The target is a UreE C-terminal domain-containing urease accessory protein from Metallosphaera. Its binding site combines a partly hydrophobic helical surface, bordered by acidic residues, with a neighboring region rich in lysine and arginine.

Target sequence: MIPMDTNEKKEVIELEVDRKQIEQGRVKVEGTVINIRGLKDGDVFDAMNKRWRLVQRKERVLHLKLDDVLKAFNLGYAIGNLHMRAMISGNDLYIPLEDPNLEEELRDFNPDIQEIKFVPNVEIPIRVKMVDFTDH

The starting design, a 71-residue minibinder that meets the site with two helices: SSPMHRLQIRLARSHLRESRENLREARAFVREERAANGNRGGLTPEERADIREARLEFRHRLRYYRRVLAQ

Predicted structure:
């Protein structure tokens, strides 16, 4: 029985990626395109004869407390109407700080700015099926 | 127009620019991946799906941006 010594002693190298690269499932490292489809922050994988740990970069977000039912409804309506991504964890809502005026427009909800590993988890409940009727 | 509508326009424009860039990048990734591997023939199903998804998202964002401008 031959032991797997090389795997046991491989150094794990951190590969920092943006959320966009995780969502695309591809990242270019030293001129080589690496497939990271289906991987998430913290996952370990092998590529280019190296062992990597995927590390998602933090990004600036607005944090809002969902501490009132009407507040939560109004925030959901606004976020949906603006077509923004959202992450909910318990009573904490996070949205990307995509525009500096966003904080001002939501000031009545007492937002604060944070840097987090943003993982959107609010799904669009109805996916519009795009049927392409163009002749080309 | 209202401050909310102006924000809606700016976000829609930003999302449109991002989707256009994502489409450009999807095509470039596929080209580079195939060139690096000496690949010939047509696109793989995965490569085809990646470009199709990016193209549909771009068209969706363009259509939405135009709708917001017309309000």
């Amino acid at each position: 029985m031959i032991p797997m010594d090389t795997n046991e002693k491989k150094e794990v190298i951190e590969l920092e990626v943006d959320r966009k690269q995780i969502e695309q499932g591809r990242v270019k490292v030293e001129g080589t395109v690496i497939n990271i489809r289906g991987l998430k922050d913290g996952d370990v994988f092998d590529a280019m004869n190296k062992r990597w740990r995927l590390v998602q970069r933090k990004e600036r977000v607005l944090h809002l407390k969902l501490d009132d039912v009407l507040k939560a409804f109004n925030l959901g309506y606004a976020i949906g109407n603006l077509h923004m991504r959202a992450m909910i964890s318990g009573n904490d809502l996070y949205i990307p700080l995509e525009d500096p005026n966003l904080e001002e427009e939501l000031r009545d909800f007492n937002p604060d700015i944070q840097e987090i590993k943003f993982v959107p988890n609010v799904e669009i409940p109805i996916r519009v099926k795009m049927v392409d009727f163009t002749d080309h | 127009s209202s401050p909310m509508h102006r924000l809606q326009i700016r976000l829609a424009r930003s999302h449109l620019r991002e989707s256009r860039e994502n489409l450009r990048e999807a095509r470039a990734f596929v080209r580079e991946e195939r060139a690096a591997n000496g690949n010939r023939g047509g696109l793989t199903p995965e490569e085809r799906a990646d470009i199709r998804e990016a193209r549909l998202e771009f068209r969706h964002r363009l259509r939405y941006y135009r709708r917001v401008l017309a309000q």

Nothing here has been measured: every structure and every effect on binding is a computed prediction. Each candidate adds mutations to the template, the best binder so far, which at first is the starting design.

## Candidate 1

Q: What do E46D and R63Y do to the binder's affinity?

A: Nothing meaningful; predicted affinity holds steady. Binder E46 forms a salt bridge with target R37, which the shorter aspartate hardly reaches, so that bridge seems dispensable here. Position 63 has no lasting target contact either way. The template is unchanged.

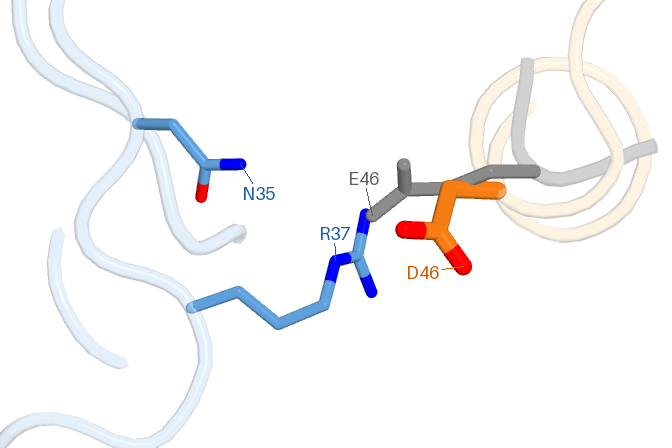
E46D near target N35 and R37, with the old side chain gray, the new one orange and target residues blue. In every panel, a dashed line is a polar contact in that particular model; a bond that most other predictions lack is treated as absent in the text.

## Candidate 2

Q: Does the variant with L11F and D50P hold the target more tightly?

A: Seemingly not; its predicted grip loosens. Binder F11 keeps leucine's contacts with target L82, M84 and E98 and adds D99 and L102, both of which binder L7 loses. D50P removes salt bridges to target R26 and R37 and puts proline in a helix. Either crowding or lost charge pairing could be responsible. Neither mutation is kept.

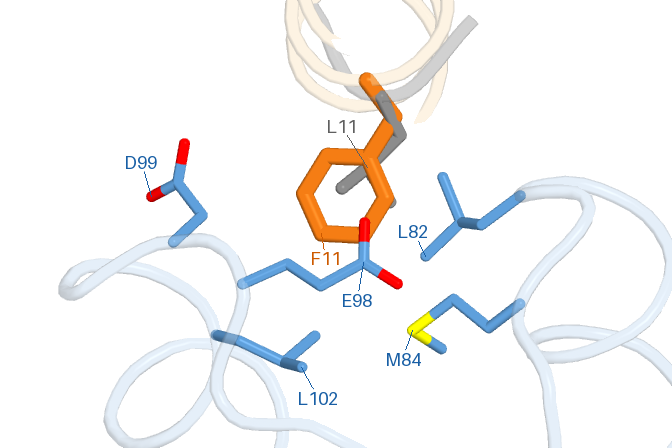
L11F among target L82, M84, E98, D99 and L102.

## Candidate 3

Q: Suppose I introduce R10I, F29M and R61K. What happens to binding?

A: It is predicted to stay put. Binder I10 rests against target D99 but cannot form arginine's salt bridge. M29 keeps phenylalanine's contact with target R26 while losing V33, and K61 gives up a faint touch on target H83. Elsewhere, binder H15 gains packing against target E98, and binder N22 loses its hydrogen bond to target K20. The template stays.

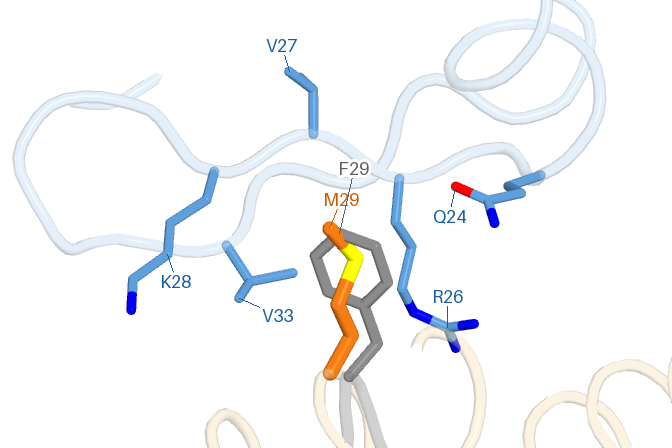
F29M beside target Q24, R26, V27, K28 and V33.

## Candidate 4

Q: Is binding diminished in the variant with M4F and A26L?

A: No; it is predicted to be enhanced. In the first helix, two glancing contacts give way to real packing: binder F4 against target L82, and binder L26 against target Q24. The added buried surface plausibly outweighs a lost hydrogen bond from binder N22 to target K20, though neither mutation can be credited alone. Both enter the template.

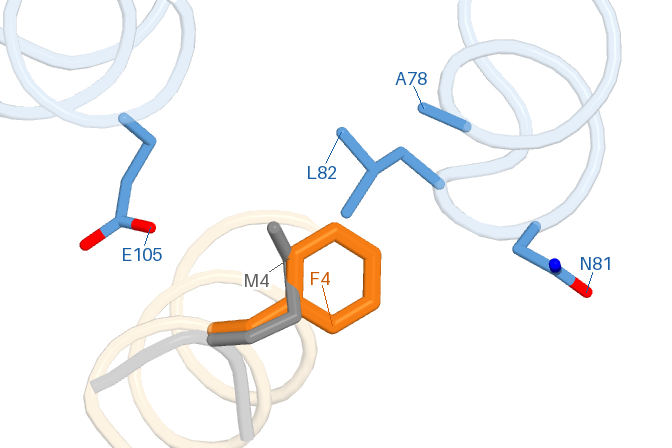
M4F near target A78, N81, L82 and E105.

## Candidate 5

Q: If the template acquires E46Q and Y64R, which way does binding move?

A: Probably nowhere; the prediction stays flat. Binder Q46 lies against target R37 as the glutamate does. R64 keeps tyrosine's contact with target H83 but loses its hydrogen bond to the backbone of target N81, which appears to matter little in this pose. Neither mutation is carried forward.

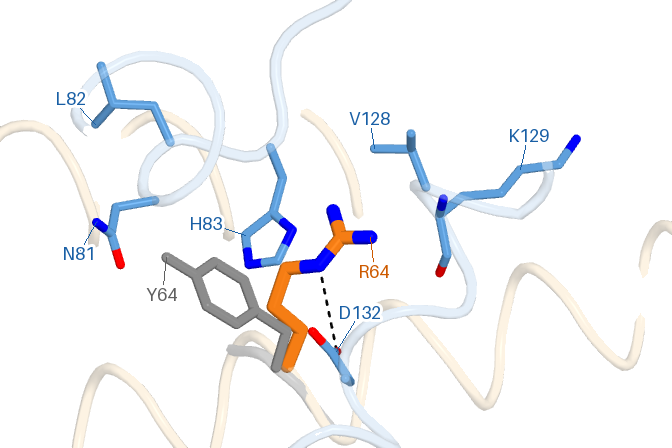
Y64R with target N81, L82, H83, V128, K129 and D132.

## Candidate 6

Q: Do F29I, E53K and V68I strengthen the binder's hold?

A: Yes, they strengthen predicted binding. Binder I29 covers target R26 and V33 just as phenylalanine does, and positions 53 and 68 have no stable target contact before or after. The mutated residues' own contacts therefore do not explain the gain. It may be indirect, since binder N22 now leans on target K20 and binder E33 hydrogen-bonds to target N35. All three mutations join the template.

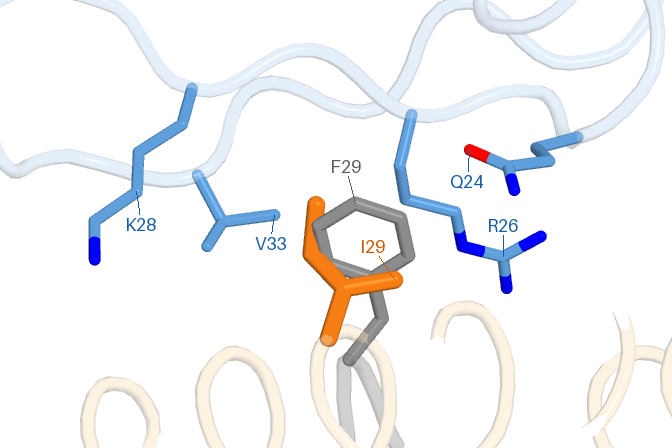
F29I beside target Q24, R26, K28 and V33.

## Candidate 7

Q: What do E25V and E47Q do to affinity?

A: They lower it, according to the prediction. Binder E25 pairs with positively charged target K20, whereas valine only grazes target Q24. Binder E18 picks up a bridge to that lysine, apparently without making up the difference, and binder E33 loses its bond to target N35. Position 47 skims target R26 either way, making E25V the likelier cause. The template stands.

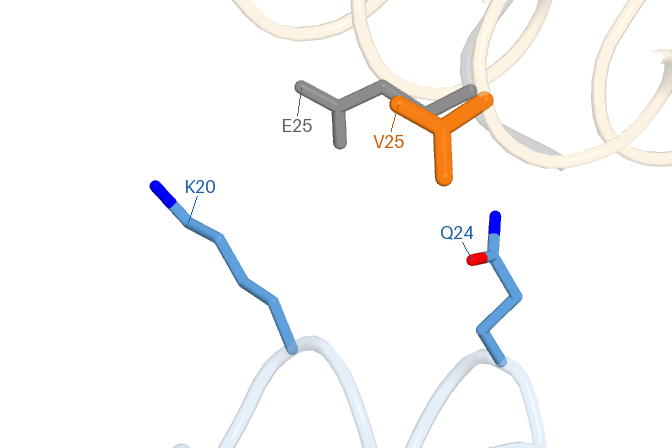
E25V near target K20 and Q24.

## Candidate 8

Q: Does the variant with A49Y and R61P hold on more tightly?

A: Seemingly yes; its modelled grip tightens. Binder Y49 reaches target V128 and M130, hydrophobic loop residues that suit an aromatic ring and that alanine leaves untouched. P61 trades arginine's hydrogen bond to the backbone of target H83 for packing on target L82.

The pose also shifts. Binder F4 moves from target N81 and L82 to N74, binder L7 leaves target L82 and gains L106, and binder R10 settles against target E105. Proline can bend a helix and may encourage this rearrangement, but the two mutations' shares cannot be separated. Both are carried forward.

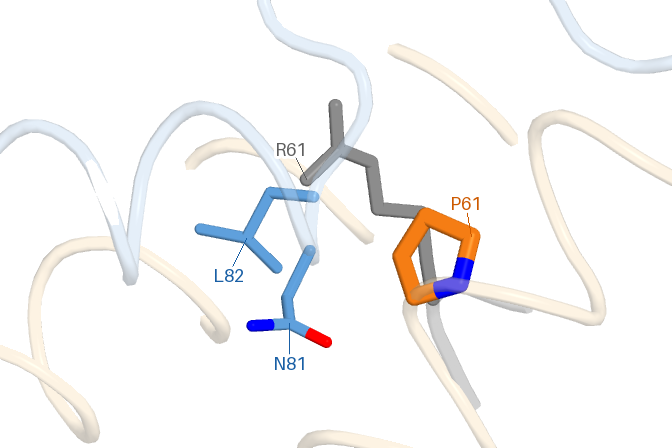
R61P near target N81 and L82, with the old binder laid onto the new pose.

## Candidate 9

Q: Suppose I introduce E33R, D50N and P61R. What happens to binding?

A: Predicted binding decreases, and the binder adopts a different pose. Its E33 and D50 both form salt bridges with target R26, and D50 also with target R37. Binder R33 loses hold of the target, while N50 retains only a hydrogen bond to target R37. Restoring R61 gives up packing on target L82. Lost charge complementarity and the missing proline may both contribute. The template is retained.

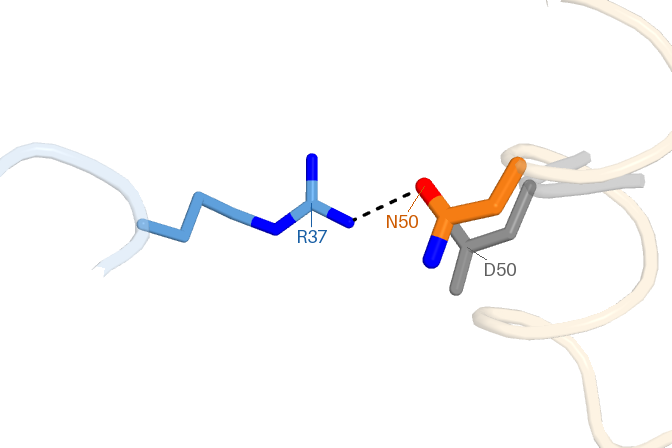
D50N beside target R37, with the old binder laid onto the new pose.

## Candidate 10

Q: Is binding diminished with A12P and K53P?

A: Yes, greatly diminished in the prediction. Binder A12 sits against target L82 and K53 against target V128, and neither proline keeps its contact. The pose shifts, returning binder F4 to target N81 and L82. Proline lacks the backbone hydrogen that helices use for bonding, so one added to each helix may distort both. Neither is kept.

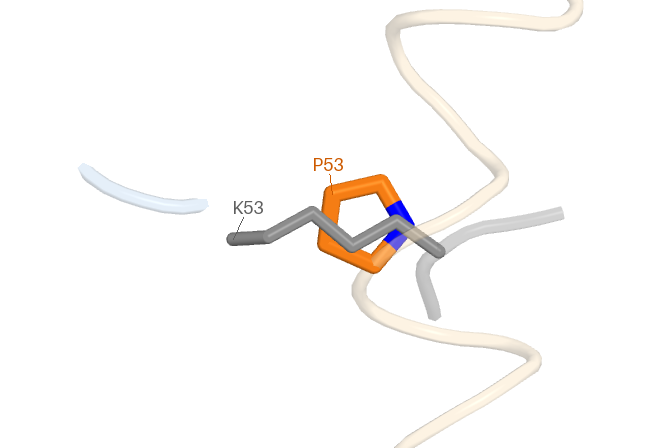
K53P, with the old binder laid onto the new pose and no target residue close enough to draw.

## Candidate 11

Q: If the template acquires L11A and Y49K, which way does binding move?

A: Sharply downward, the model predicts. Binder L11 nestles against target M84 and L102, while alanine merely brushes target L82. Y49K abandons target V128 and M130 and brings a positive charge close to target R37. The pose shifts, plausibly because each helix loses a hydrophobic anchor. The template stays.

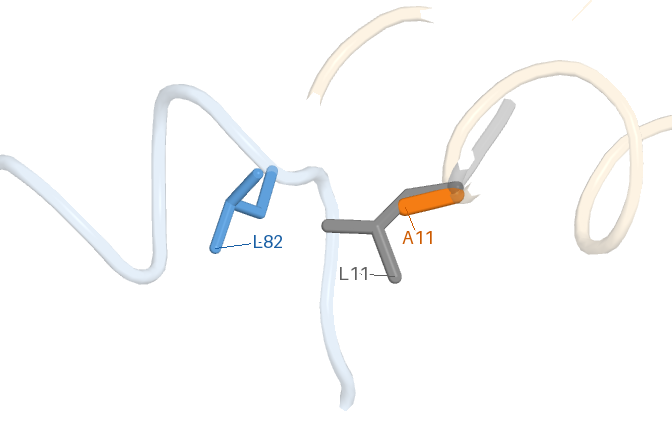
L11A near target L82, with the old binder laid onto the new pose.

## Candidate 12

Q: Do R10Y, E25W and E57A strengthen the binder's hold?

A: No, computed binding gets much weaker. The mutations remove salt bridges to target E105, K20 and R85, respectively. Binder Y10 instead lies against target D99, L102 and L106, and W25 against target Q21, Q24 and R26, while A57 also loses contact with target I126. New aromatic packing seems a poor exchange for these charge pairs. The candidate is dropped.

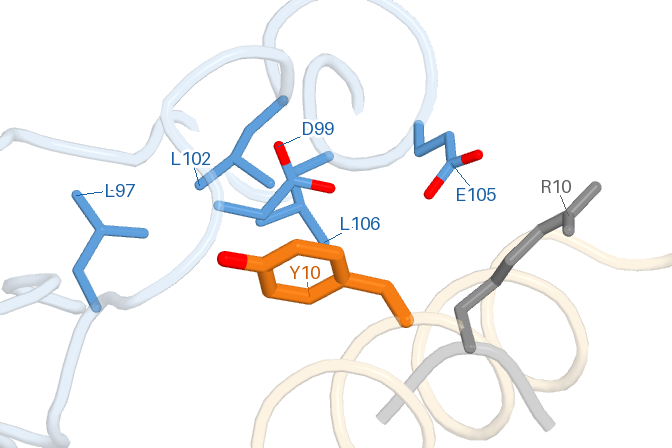
R10Y among target L97, D99, L102, E105 and L106.

## Candidate 13

Q: What do V30E and P61M do to affinity?

A: They lower the predicted affinity. Binder V30 rests on target R26; glutamate could in principle pair with that arginine, yet makes no lasting contact. Binder M61 meets target H83 instead of L82, and the pose is different. Both replacements of P61 accompany a changed pose, suggesting that proline helps set the geometry, though neither is tested alone. The template is unchanged.

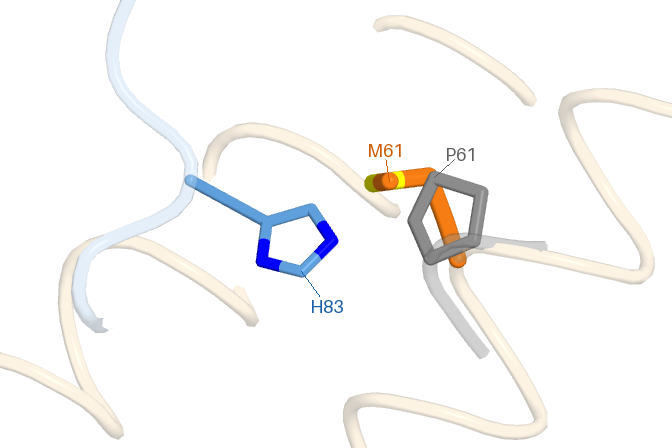
P61M beside target H83, with the old binder laid onto the new pose.

## Candidate 14

Q: Does the variant with A12I and E57F hold on more tightly?

A: Seemingly not; its predicted grip loosens a great deal. Binder position 12 leaves target L82, and position 57 loses its salt bridge to target R85 and its contact with I126. Both new side chains land on target H83 as the pose shifts. Isoleucine may be too bulky for alanine's place, and phenylalanine cannot supply glutamate's charge. Neither is kept.

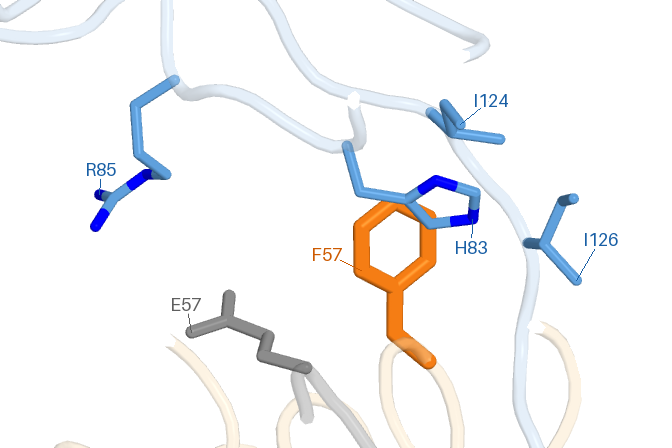
E57F near target H83, R85, I124 and I126.

## Candidate 15

Q: Suppose I introduce R17K, P45N and Y64I. What happens to binding?

A: It is expected to decrease. Binder positions 17 and 45 are marginal to the interface, and I64 still meets target N81 and L82, so local contacts offer little explanation. Farther away, among other rearrangements, binder H15 loses its hydrogen bond and packing with target E98, which may contribute. The template stands.

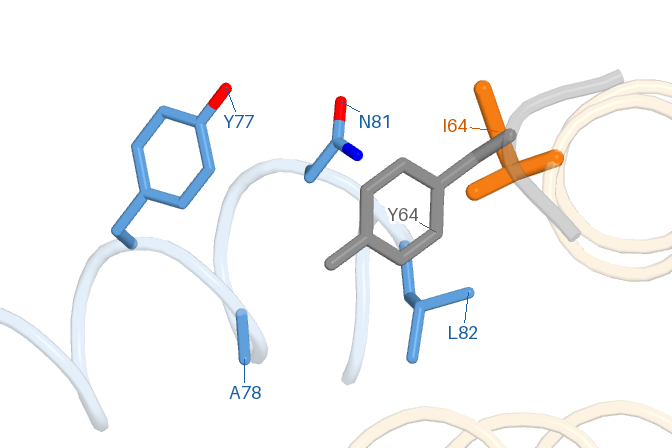
Y64I beside target Y77, A78, N81 and L82.

## Candidate 16

Q: Is binding diminished with H15R and Y64R?

A: Yes, modelled binding is diminished. Binder R15 replaces histidine's hydrogen bond to target E98 with a salt bridge and adds a bond to the backbone of target H83, but stops packing on L82. Binder R64 leaves target N81 and L82 for H83, and the pose shifts. Y64R appears tolerated in candidate 5, so the cost may come from H15R or from tyrosine's role in the newer pose. Neither mutation is adopted.

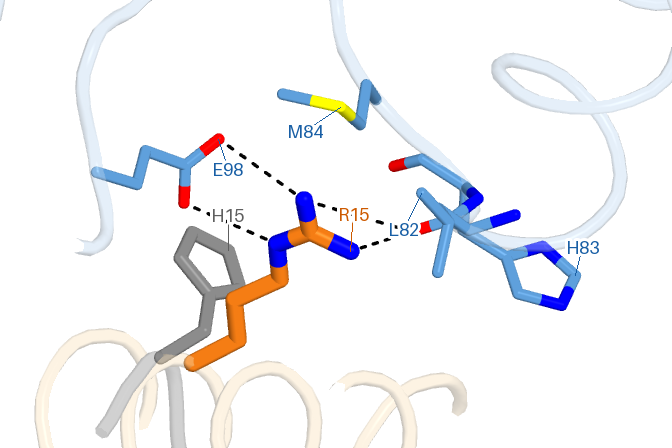
H15R among target L82, H83, M84 and E98, with the old binder laid onto the new pose.

## Candidate 17

Q: If the template acquires F4R and Y49A, which way does binding move?

A: Downward, most likely, going by the prediction. Binder R4 loses phenylalanine's contact with target N74, and A49 no longer reaches target V128 and M130. The pose shifts, and binder R10 switches its salt bridge from target E105 to D99. One or both aromatic rings probably help seat the binder. The template keeps them.

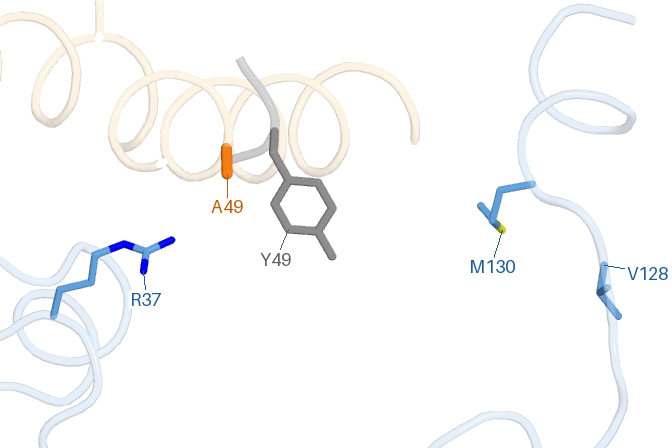
Y49A near target R37, V128 and M130.

## Candidate 18

Q: Do L11F, A12L and E25S strengthen the binder's hold?

A: No, predicted binding gets far weaker. Binder F11 keeps target L102 but exchanges M84 for L82 and D99, while position 12 moves from target L82 to H83. Binder S25 hydrogen-bonds to target Q24 in place of the salt bridge to K20. The shifted pose also puts binder E18 near like-charged target E98. Crowding and poorer charge matching are both plausible causes. The template stays.

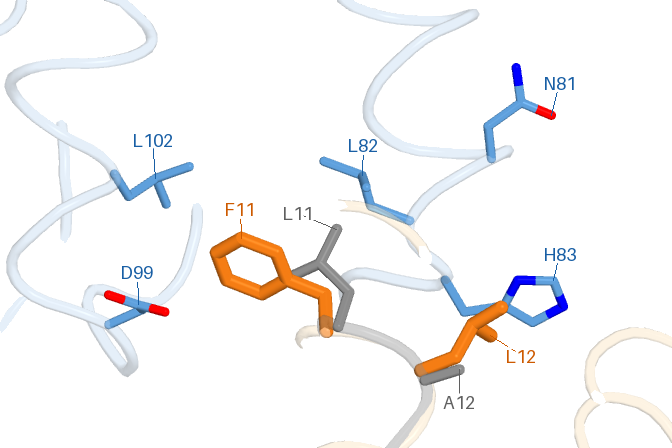
L11F and A12L near target N81, L82, H83, D99 and L102, with the old binder laid onto the new pose.

## What the target wants

The best design is candidate 8, predicted to bind far better than the start. It carries M4F, A26L, F29I, A49Y, E53K, R61P and V68I.

Final sequence: SSPFHRLQIRLARSHLRESRENLRELRAIVREERAANGNRGGLTPEERYDIRKARLEFRHPLRYYRRILAQ

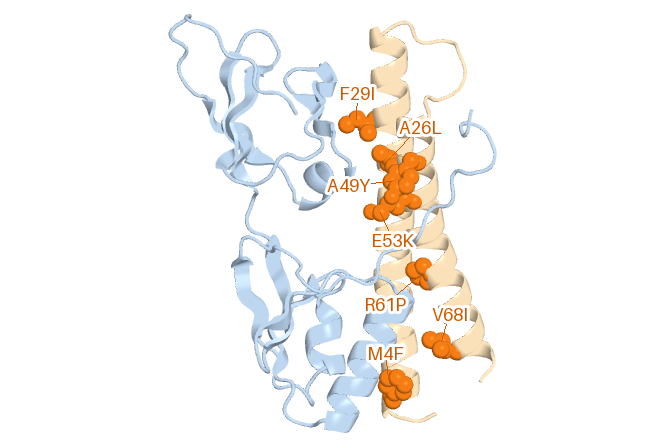
The final complex, with the target pale blue, the binder pale orange and side chains that differ from the start as orange spheres.

Because mutations come in groups, preferences at single positions are inferences. On the binder's first helix, the predictions favor closely fitted packing: aromatic F4 at target N74, medium-sized L11 against target M84 and L102, small A12 against target L82, and H15 linking target L82 and E98. Hydrophobic binder L26, I29 and V30 extend the interface over target Q24, R26 and V33.

On the second helix, they favor aromatic Y49 on target V128 and M130, with P61 and Y64 at target L82. They also favor acids facing the target's basic residues: binder E25 with target K20, binder E33 and D50 with target R26, D50 also with target R37, and binder E57 with target R85. Binder R10 supplies the reverse pairing with target E105, while binder position 46 is forgiving in the early pose.

The predictions argue against enlarging binder position 12, swapping L11 for something smaller or bulkier, removing the ring at 49, or giving up the acids at 25, 50 and 57. Proline appears to suit position 61, but candidates that place it at 12, 50 or 53 fare worse.